The surface covered by the binder was a largely hydrophobic face of a DUF2277 domain-containing protein, formed by helices and bordered by loops and charged side chains. The binder was a 71-residue minibinder, with two helices joined by a glycine-rich loop. All structures and binding outcomes described here were computed, and none was measured.

Target sequence: MCRNIKPLFNFDPPATDEEVRDAALQFVRKLSGTTKPSERNEAAFERAVDSIAACARELLDALETSQPPRNREEVAARARERSAMRFA

Starting binder: MMKKKIKKISEEELRELVNEELAEFVSSILGGGGIDNGTRDKLERLFRKLAEEAFSSIKEIFEAEEEEEEE

In silico complex, binder last:
């Protein structure tokens, strides 16, 4: 299970713009193969992150669920519990 | 010794890569949150919109890198 991006959907409080942008940033880094943009392509990199973040926010806002909002602390605790399986 | 530079990625290859990574991205941000079946059409439409934006944006990054290619 490759989960480098934390869940954002259906939380209370809702995902912040910063959380959404951080997820978009990780996606752009992975897809471009660039962890740190050069000075000359920094503008293109920033535009990609902003555009993808905007679309991701639109997706998160438009989707509906009948399930109650999730608790960030509870989800994080379950993720830590699963990750406690040793890599070795 | 093989240089790490380059493979010129075709537009088709980039689109396939974008779609694959985007599906994983969307799955991750949903995080098993469970969406209503009535919103599945919205998810598909918004996924395609996001895929177009991601493809365009990533292509722009690669094009900027090509223009900066050193001698």
């Amino acid at each position: 299970m490759c989960r480098n991006i934390k869940p954002l959907f259906n939380f209370d409080p809702p995902a912040t713009d910063e959380e959404v942008r951080d997820a978009a940033l990780q996606f752009v880094r992975k897809l471009s193969g660039t962890t740190k943009p050069s000075e000359r392509n920094e503008a293109a990199f920033e535009r990609a992150v902003d555009s993808i973040a905007a679309c991701a926010r639109e997706l998160l806002d438009a989707l509906e669920t009948s399930q109650p909002p999730r608790n960030r602390e509870e989800v994080a605790a379950r993720a830590r519990e699963r990750s406690a399986m040793r890599f070795a | 010794m093989m240089k790490k530079k380059i493979k010129k990625i075709s537009e088709e290859e980039l689109r396939e890569l974008v779609n694959e990574e985007l599906a994983e991205f969307v799955s991750s941000i949903l995080g098993g949150g469970g969406i209503d079946n009535g919103t599945r059409d919205k998810l598909e439409r918004l996924f395609r919109k996001l895929a177009e934006e991601a493809f365009s944006s990533i292509k722009e990054i690669f094009e900027a890198e090509e223009e900066e290619e050193e001698e």

Each variant carried substitutions in the best binder so far, called the template.

The first variant was Glu21→Phe/Phe25→Met/Leu30→Arg, all in the first helix. Glu21 had formed a salt bridge with target Lys30, Phe25 had sat among target Ile5, Ala23, Ala24, Phe27 and Ala56, and Leu30 had rested on target Phe9. Predicted binding was greatly reduced. The binder could not be placed reliably, so no new contacts could be read, but losing a salt bridge while disturbing hydrophobic sites may have been too much.

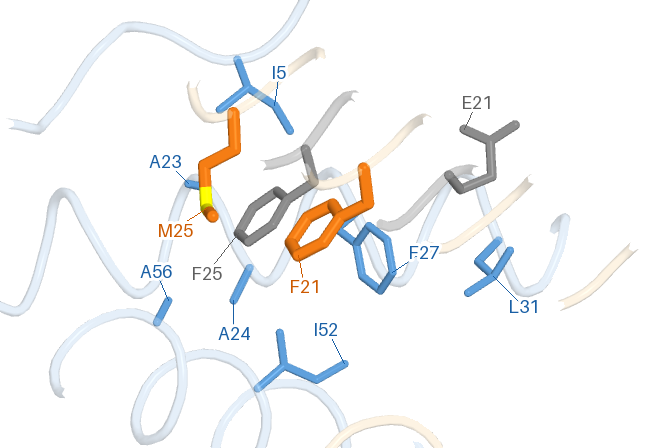
Phe25→Met/Glu21→Phe overlaid on the template's pose near target Phe27 and Leu31, with old side chains gray, new ones orange and target residues blue. Dashes in these pictures mark polar contacts in a single prediction; the discussion ignores those that don't recur across predictions.

Ser28→Ile/Thr39→His/Glu60→Ile altered contacts with target Ile5, Leu63 and Glu64, and removed a salt bridge to target Arg47. Predicted binding was essentially unchanged. Ile28 still met target Ile5, while His39 and Ile60 only grazed the surface, suggesting that the salt bridge contributed little.

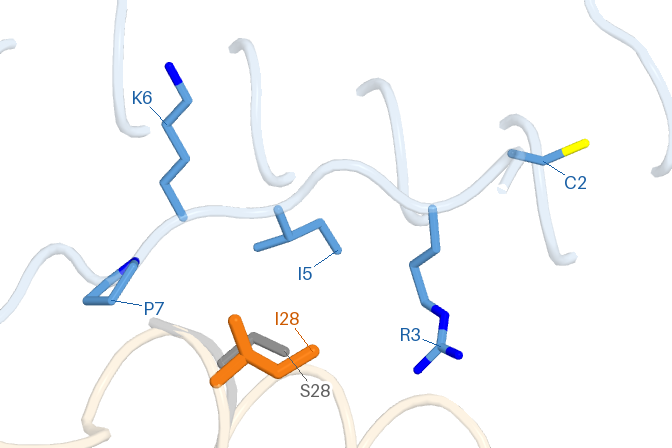
Ser28→Ile beside target Ile5, Lys6 and Pro7.

In Met1→Ser/Lys3→Phe/Leu50→Phe, only Leu50 had made steady contact, from the second helix to target Ile52 and Cys55. The modelled interface improved, and this variant became the template. Phe50 kept both partners and also reached target Ala56, while Ser1 and Phe3 found no steady partner. Better filling of a hydrophobic patch by the ring was the likeliest explanation, although that substitution was not tested alone.

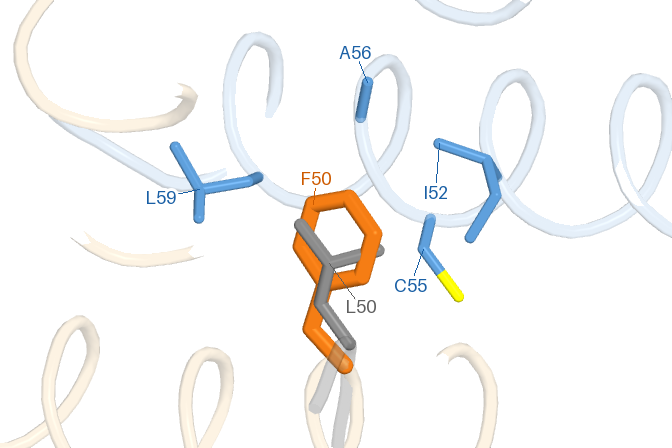
Leu50→Phe among target Ile52, Cys55, Ala56 and Leu59.

Next came Ser28→Arg/Ile58→Met/Glu65→Met. Ser28 had touched target Ile5, Ile58 had lain against target Val28 and Leu31, and Glu65 had hydrogen-bonded to target Thr34 and Asn41. The variant was predicted to bind more tightly and replaced the template. Arg28 stayed on target Ile5, Met58 extended to target Ser32, Met65 made only light contact, and the backbone of binder Gly33 gained a hydrogen bond to target Asn10. Flexible Met58 may have fitted better than branched isoleucine, but the credit belonged to the set.

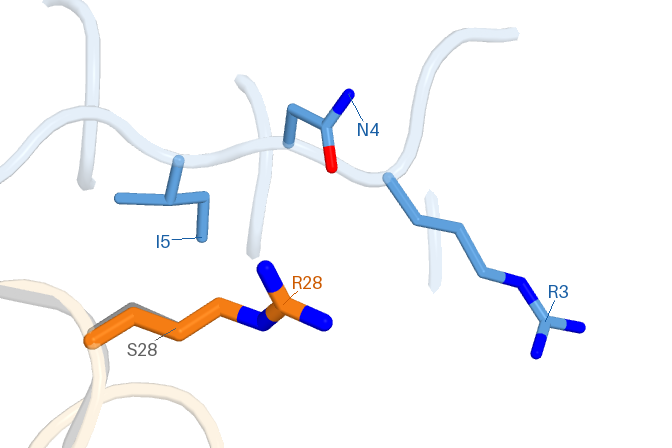
Ser28→Arg beside target Arg3, Asn4 and Ile5.

Gly32→Met/Phe50→His/Glu60→Pro changed a glycine whose backbone bonded to target Arg70, the recently added ring, and the partner of target Arg47. Together these were expected to hurt. Met32 had no steady contact, His50 left target Ile52 and Ala56 and hydrogen-bonded to the backbone of target Cys55, and Pro60 skimmed target Ala44. A polar ring probably suited the patch less well, and proline may have strained the helix.

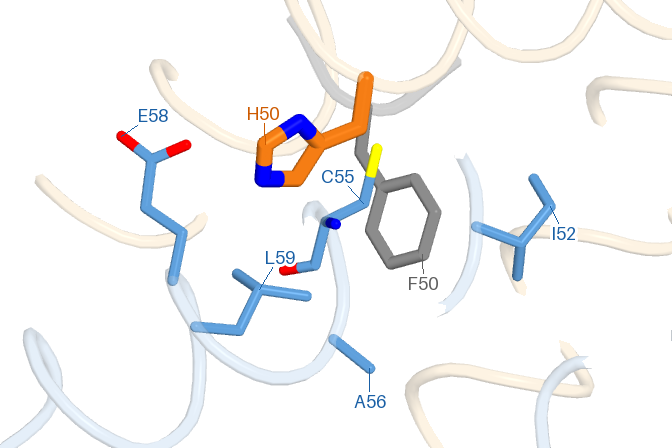
Phe50→His near target Ile52, Cys55, Glu58 and Leu59.

Before Leu30→Met/Met58→Phe/Met65→Thr, Leu30 had nestled against target Phe9, Leu59 and Leu63, Met58 had covered target Val28, Leu31 and Ser32, and Met65 had been peripheral. The modelled interface deteriorated. Met30 lost target Leu59, Phe58 added target Phe27, and binder Gly33 lost its backbone hydrogen bonds. The extra contact notwithstanding, the new shapes may have unsettled the binder's seating.

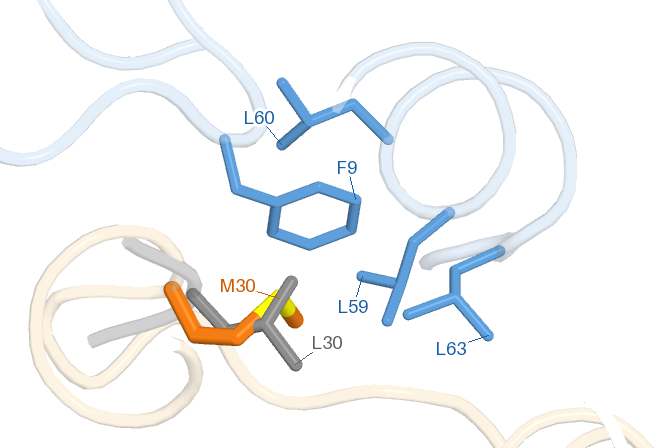
Leu30→Met among target Phe9, Leu59, Leu60 and Leu63.

Leu46→Phe/Phe50→Leu/Ala54→Lys ran along the second helix, where Leu46 had touched target Glu58 and Leu59, and both Phe50 and Ala54 had met target Ile52. This variant was predicted to bind much more weakly. Phe46 kept the same neighbours, but Leu50 held only target Cys55, and Lys54 turned to target Ser51 and Cys55. Both positions had thus left target Ile52, and a long, charged side chain probably fitted poorly where alanine had been.

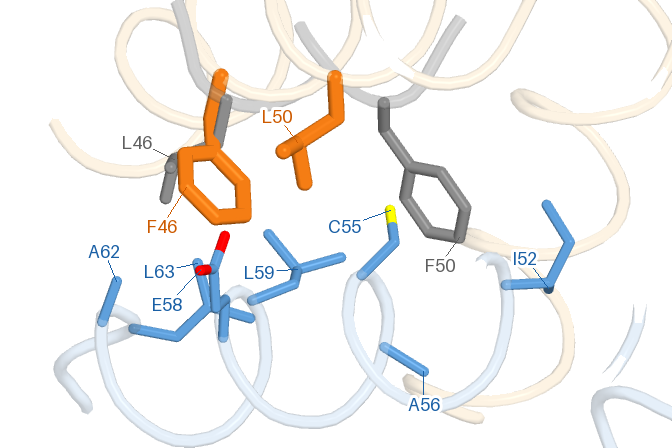
Leu46→Phe/Phe50→Leu along target Ile52, Cys55, Glu58 and Leu59.

In Arg28→Ala/Asp36→Ser/Met65→Glu, the best-connected old residue was Asp36, which had lain along target Glu64, Thr65 and Ser66. Arg28 had touched target Ile5, and Met65 very little. Predicted binding was reduced. Ala28 and Glu65 kept similar contacts, whereas Ser36 retained hydrogen bonds to the target backbone but lost the packing and the bond to the side chain of target Ser66. A looser hold on that loop was a plausible cause.

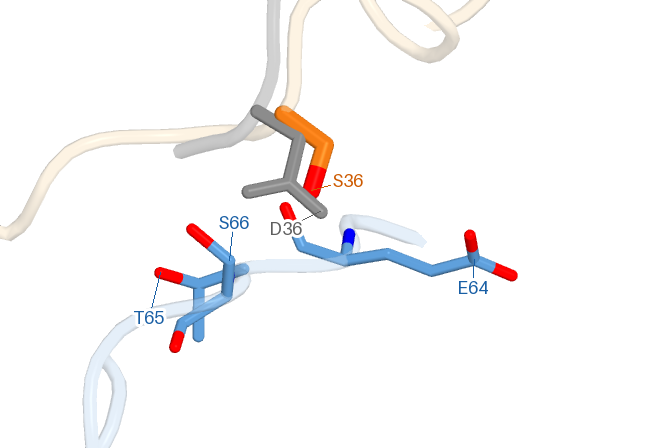
Asp36→Ser against target Glu64, Thr65 and Ser66.

Leu30→Lys/Ala54→Gly/Phe62→Ile replaced the leucine beside target Phe9, Leu59 and Leu63, the alanine on target Ile52, and a ring that brushed target Leu31 and Ser32. The combination was expected to hurt. Lys30 kept only target Leu63, Gly54 scarcely reached target Ile52, and Ile62 had no steady partner. Hydrophobic coverage appeared to shrink, and glycine may also have loosened the helix.

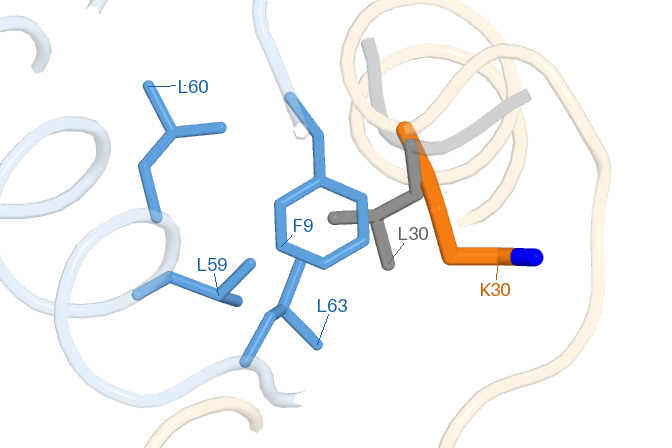
Leu30→Lys near target Phe9, Leu59, Leu60 and Leu63.

Glu21→Gly/Lys49→Tyr/Ser57→Lys removed salt bridges to target Lys30 and Glu58 and enlarged the residue on target Ala48. The modelled interface was about as good as before, and the template stayed. Gly21 made only faint contact, Tyr49 leaned on target Cys55, and Lys57 spread across target Arg47, Ala48 and Ser51. Either the salt bridges were worth little, as is common where water competes, or the new packing offset their loss.

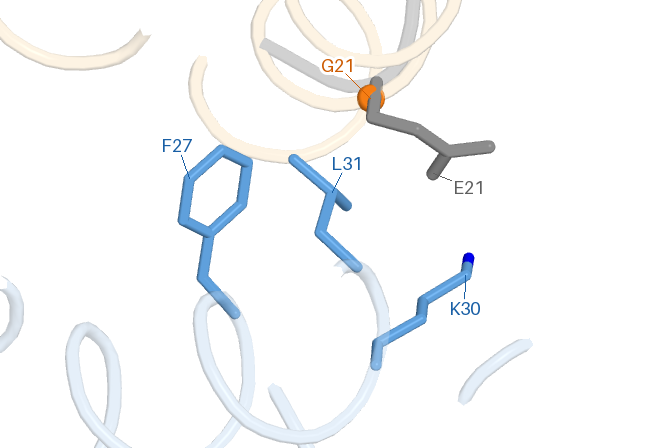
Glu21→Gly opposite target Phe27, Lys30 and Leu31.

Leu17→Arg/Phe25→Arg/Leu30→Phe involved the first helix's hydrophobic face: Leu17 on target Leu31, Phe25 in the pocket around target Phe27, and Leu30 by target Phe9. Predicted binding was sharply reduced. Arg17 hardly engaged, and Arg25 left target Ala23 and Ala56, hydrogen-bonding to target Gln26 but approaching the positive charge of target Lys30. Phe30 added target Leu60. Lost pocket contacts and charge repulsion probably outweighed any gain.

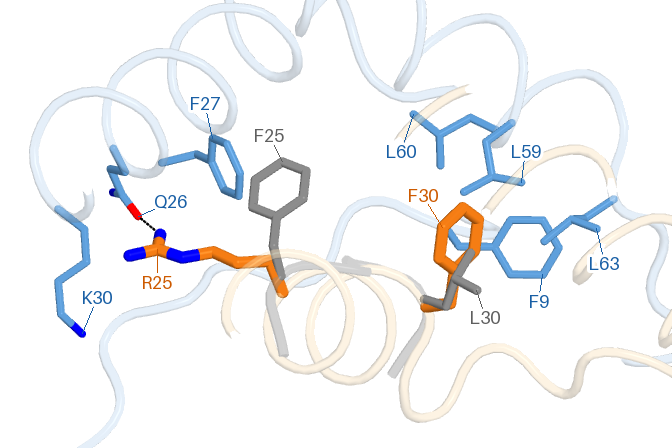
Phe25→Arg/Leu30→Phe with target Phe9, Gln26, Phe27 and Lys30.

With Val26→Ala/Ile29→Val/Phe50→Met, the affected contacts were those of Val26 with target Leu59, Ile29 with target Leu8 and Leu60, and Phe50 with the patch around target Cys55. The variant was predicted to bind more weakly. Val29 preserved its contacts, but Ala26 lost its hold and Met50 no longer reached target Ile52. The smaller side chains presumably left gaps.

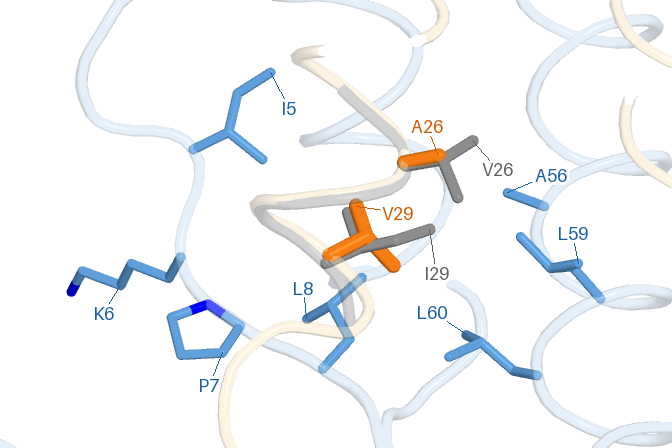
Ile29→Val/Val26→Ala near target Leu8, Leu59 and Leu60.

Ile29→Leu/Lys42→Tyr/Leu46→Val followed. Besides its packing, Ile29 had paired its backbone with target Leu8 and Phe9, while Lys42 had bonded to the backbone of target Ala62 and Leu46 had covered target Glu58 and Leu59. The modelled interface deteriorated. Leu29 kept the pairing but traded target Leu60 for Ile5, Tyr42 touched target Ala62 without a hydrogen bond, and binder Gly33 lost its bonds. Altered side-chain shapes may have shifted the adjoining loop.

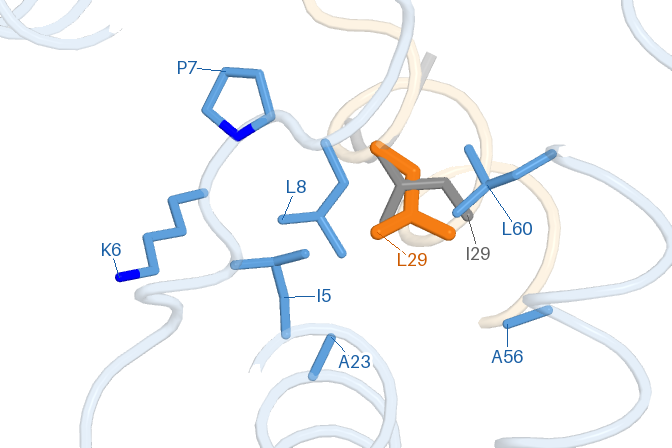
Ile29→Leu among target Ile5, Leu8 and Leu60.

Gly33→His/Asp36→His/Phe50→Arg replaced the glycine bonded to target Asn10 and Thr65, the aspartate on target Ser66, and the ring on target Ile52, Cys55 and Ala56. These substitutions were expected to hurt badly. His33 made broad contact, including target Phe9, Asn10 and Arg70, but His36 lost all steady contact. Arg50 formed a salt bridge with target Glu58 while abandoning target Ile52 and Ala56. The new interactions apparently could not replace the loop's hydrogen bonds and the ring's packing.

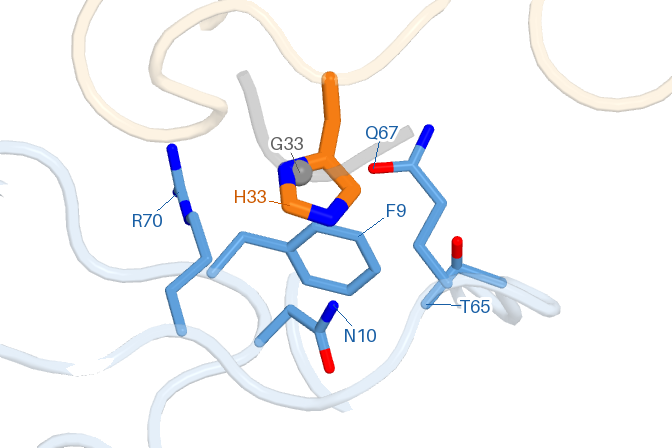
Gly33→His among target Phe9, Asn10, Thr65, Gln67 and Arg70.

For Ala54→Glu/Ser57→Gly/Glu68→Arg, the old contacts were packing against target Ile52 and Ala48 and hydrogen bonds to target Ser38 and Asn41. The modelled interface deteriorated severely. Glu54 kept target Ile52 and hydrogen-bonded to target Ser51, Gly57 lost contact, Arg68 only brushed target Ser38, and binder Phe50 came away from target Ala56. Glutamate may have crowded a close approach between helices, with glycine weakening the binder's helix nearby.

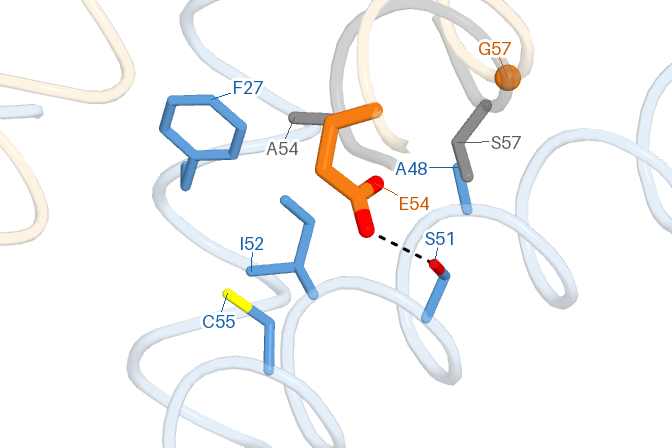
Ala54→Glu/Ser57→Gly opposite target Ala48, Ser51 and Ile52.

Arg28→Val/Gly31→Gln/Glu71→Trp concerned a contact with target Ile5, a backbone hydrogen bond to target Arg70 and a salt bridge to target Arg40. Predicted binding hardly moved, and the template was kept. Val28 touched target Ile5 and Lys6, Gln31 preserved the backbone bond, and Trp71 grazed target Arg40. Side-chain identity seemed to matter little here.

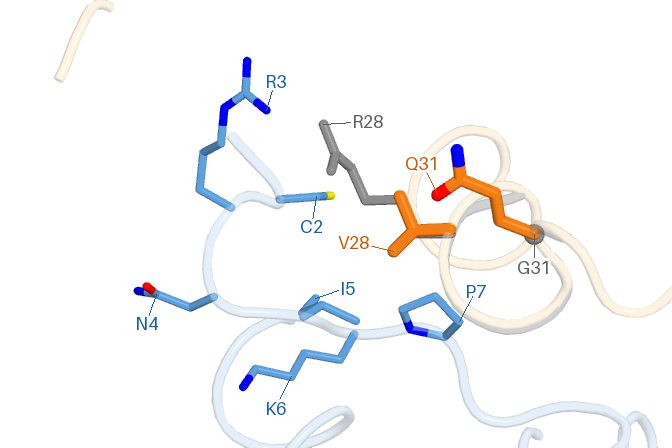
Arg28→Val/Gly31→Gln near target Ile5, Lys6 and Pro7.

The best design overall was therefore the fourth variant, carrying Met1→Ser/Lys3→Phe/Ser28→Arg/Leu50→Phe/Ile58→Met/Glu65→Met. It was predicted to bind far more tightly than the starting binder, with a confidently modelled interface.

Final binder: SMFKKIKKISEEELRELVNEELAEFVSRILGGGGIDNGTRDKLERLFRKFAEEAFSSMKEIFEAMEEEEEE

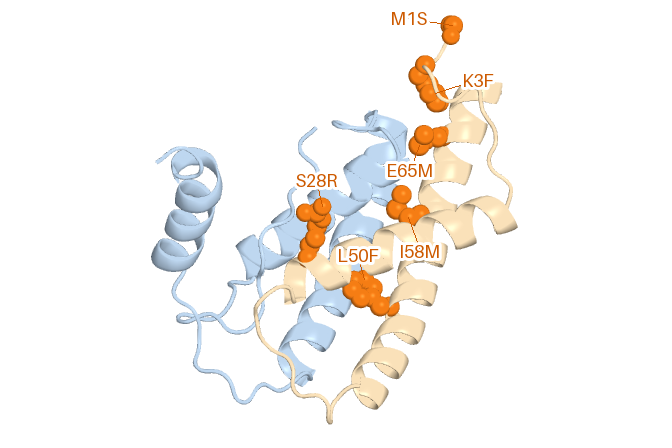
The whole final complex, with the target pale blue, the binder pale orange and side chains that differ from the start as orange spheres.

Because substitutions always came in groups, the preferences at single positions remained inferences. The predictions favored a closely fitted hydrophobic face on both binder helices. On the first, that meant Phe25 in the pocket by target Phe27, with aliphatic Val26, Ile29 and Leu30 covering target Leu8, Phe9, Leu59, Leu60 and Leu63. On the second, it meant a nonpolar ring at position 50, a small alanine at 54 against target Ile52, and a flexible methionine at 58. Between the helices, they favored keeping Gly33 and Asp36 for hydrogen bonds to the target's loops.

Binder positions 28 and 31 and the salt bridges from 21, 49, 60 and 71 looked tolerant of change. The predictions argued against charge at binder positions 25, 30, 50 and 54, against shrinking the central hydrophobic side chains, and against adding bulk at the expense of the loop's hydrogen bonds.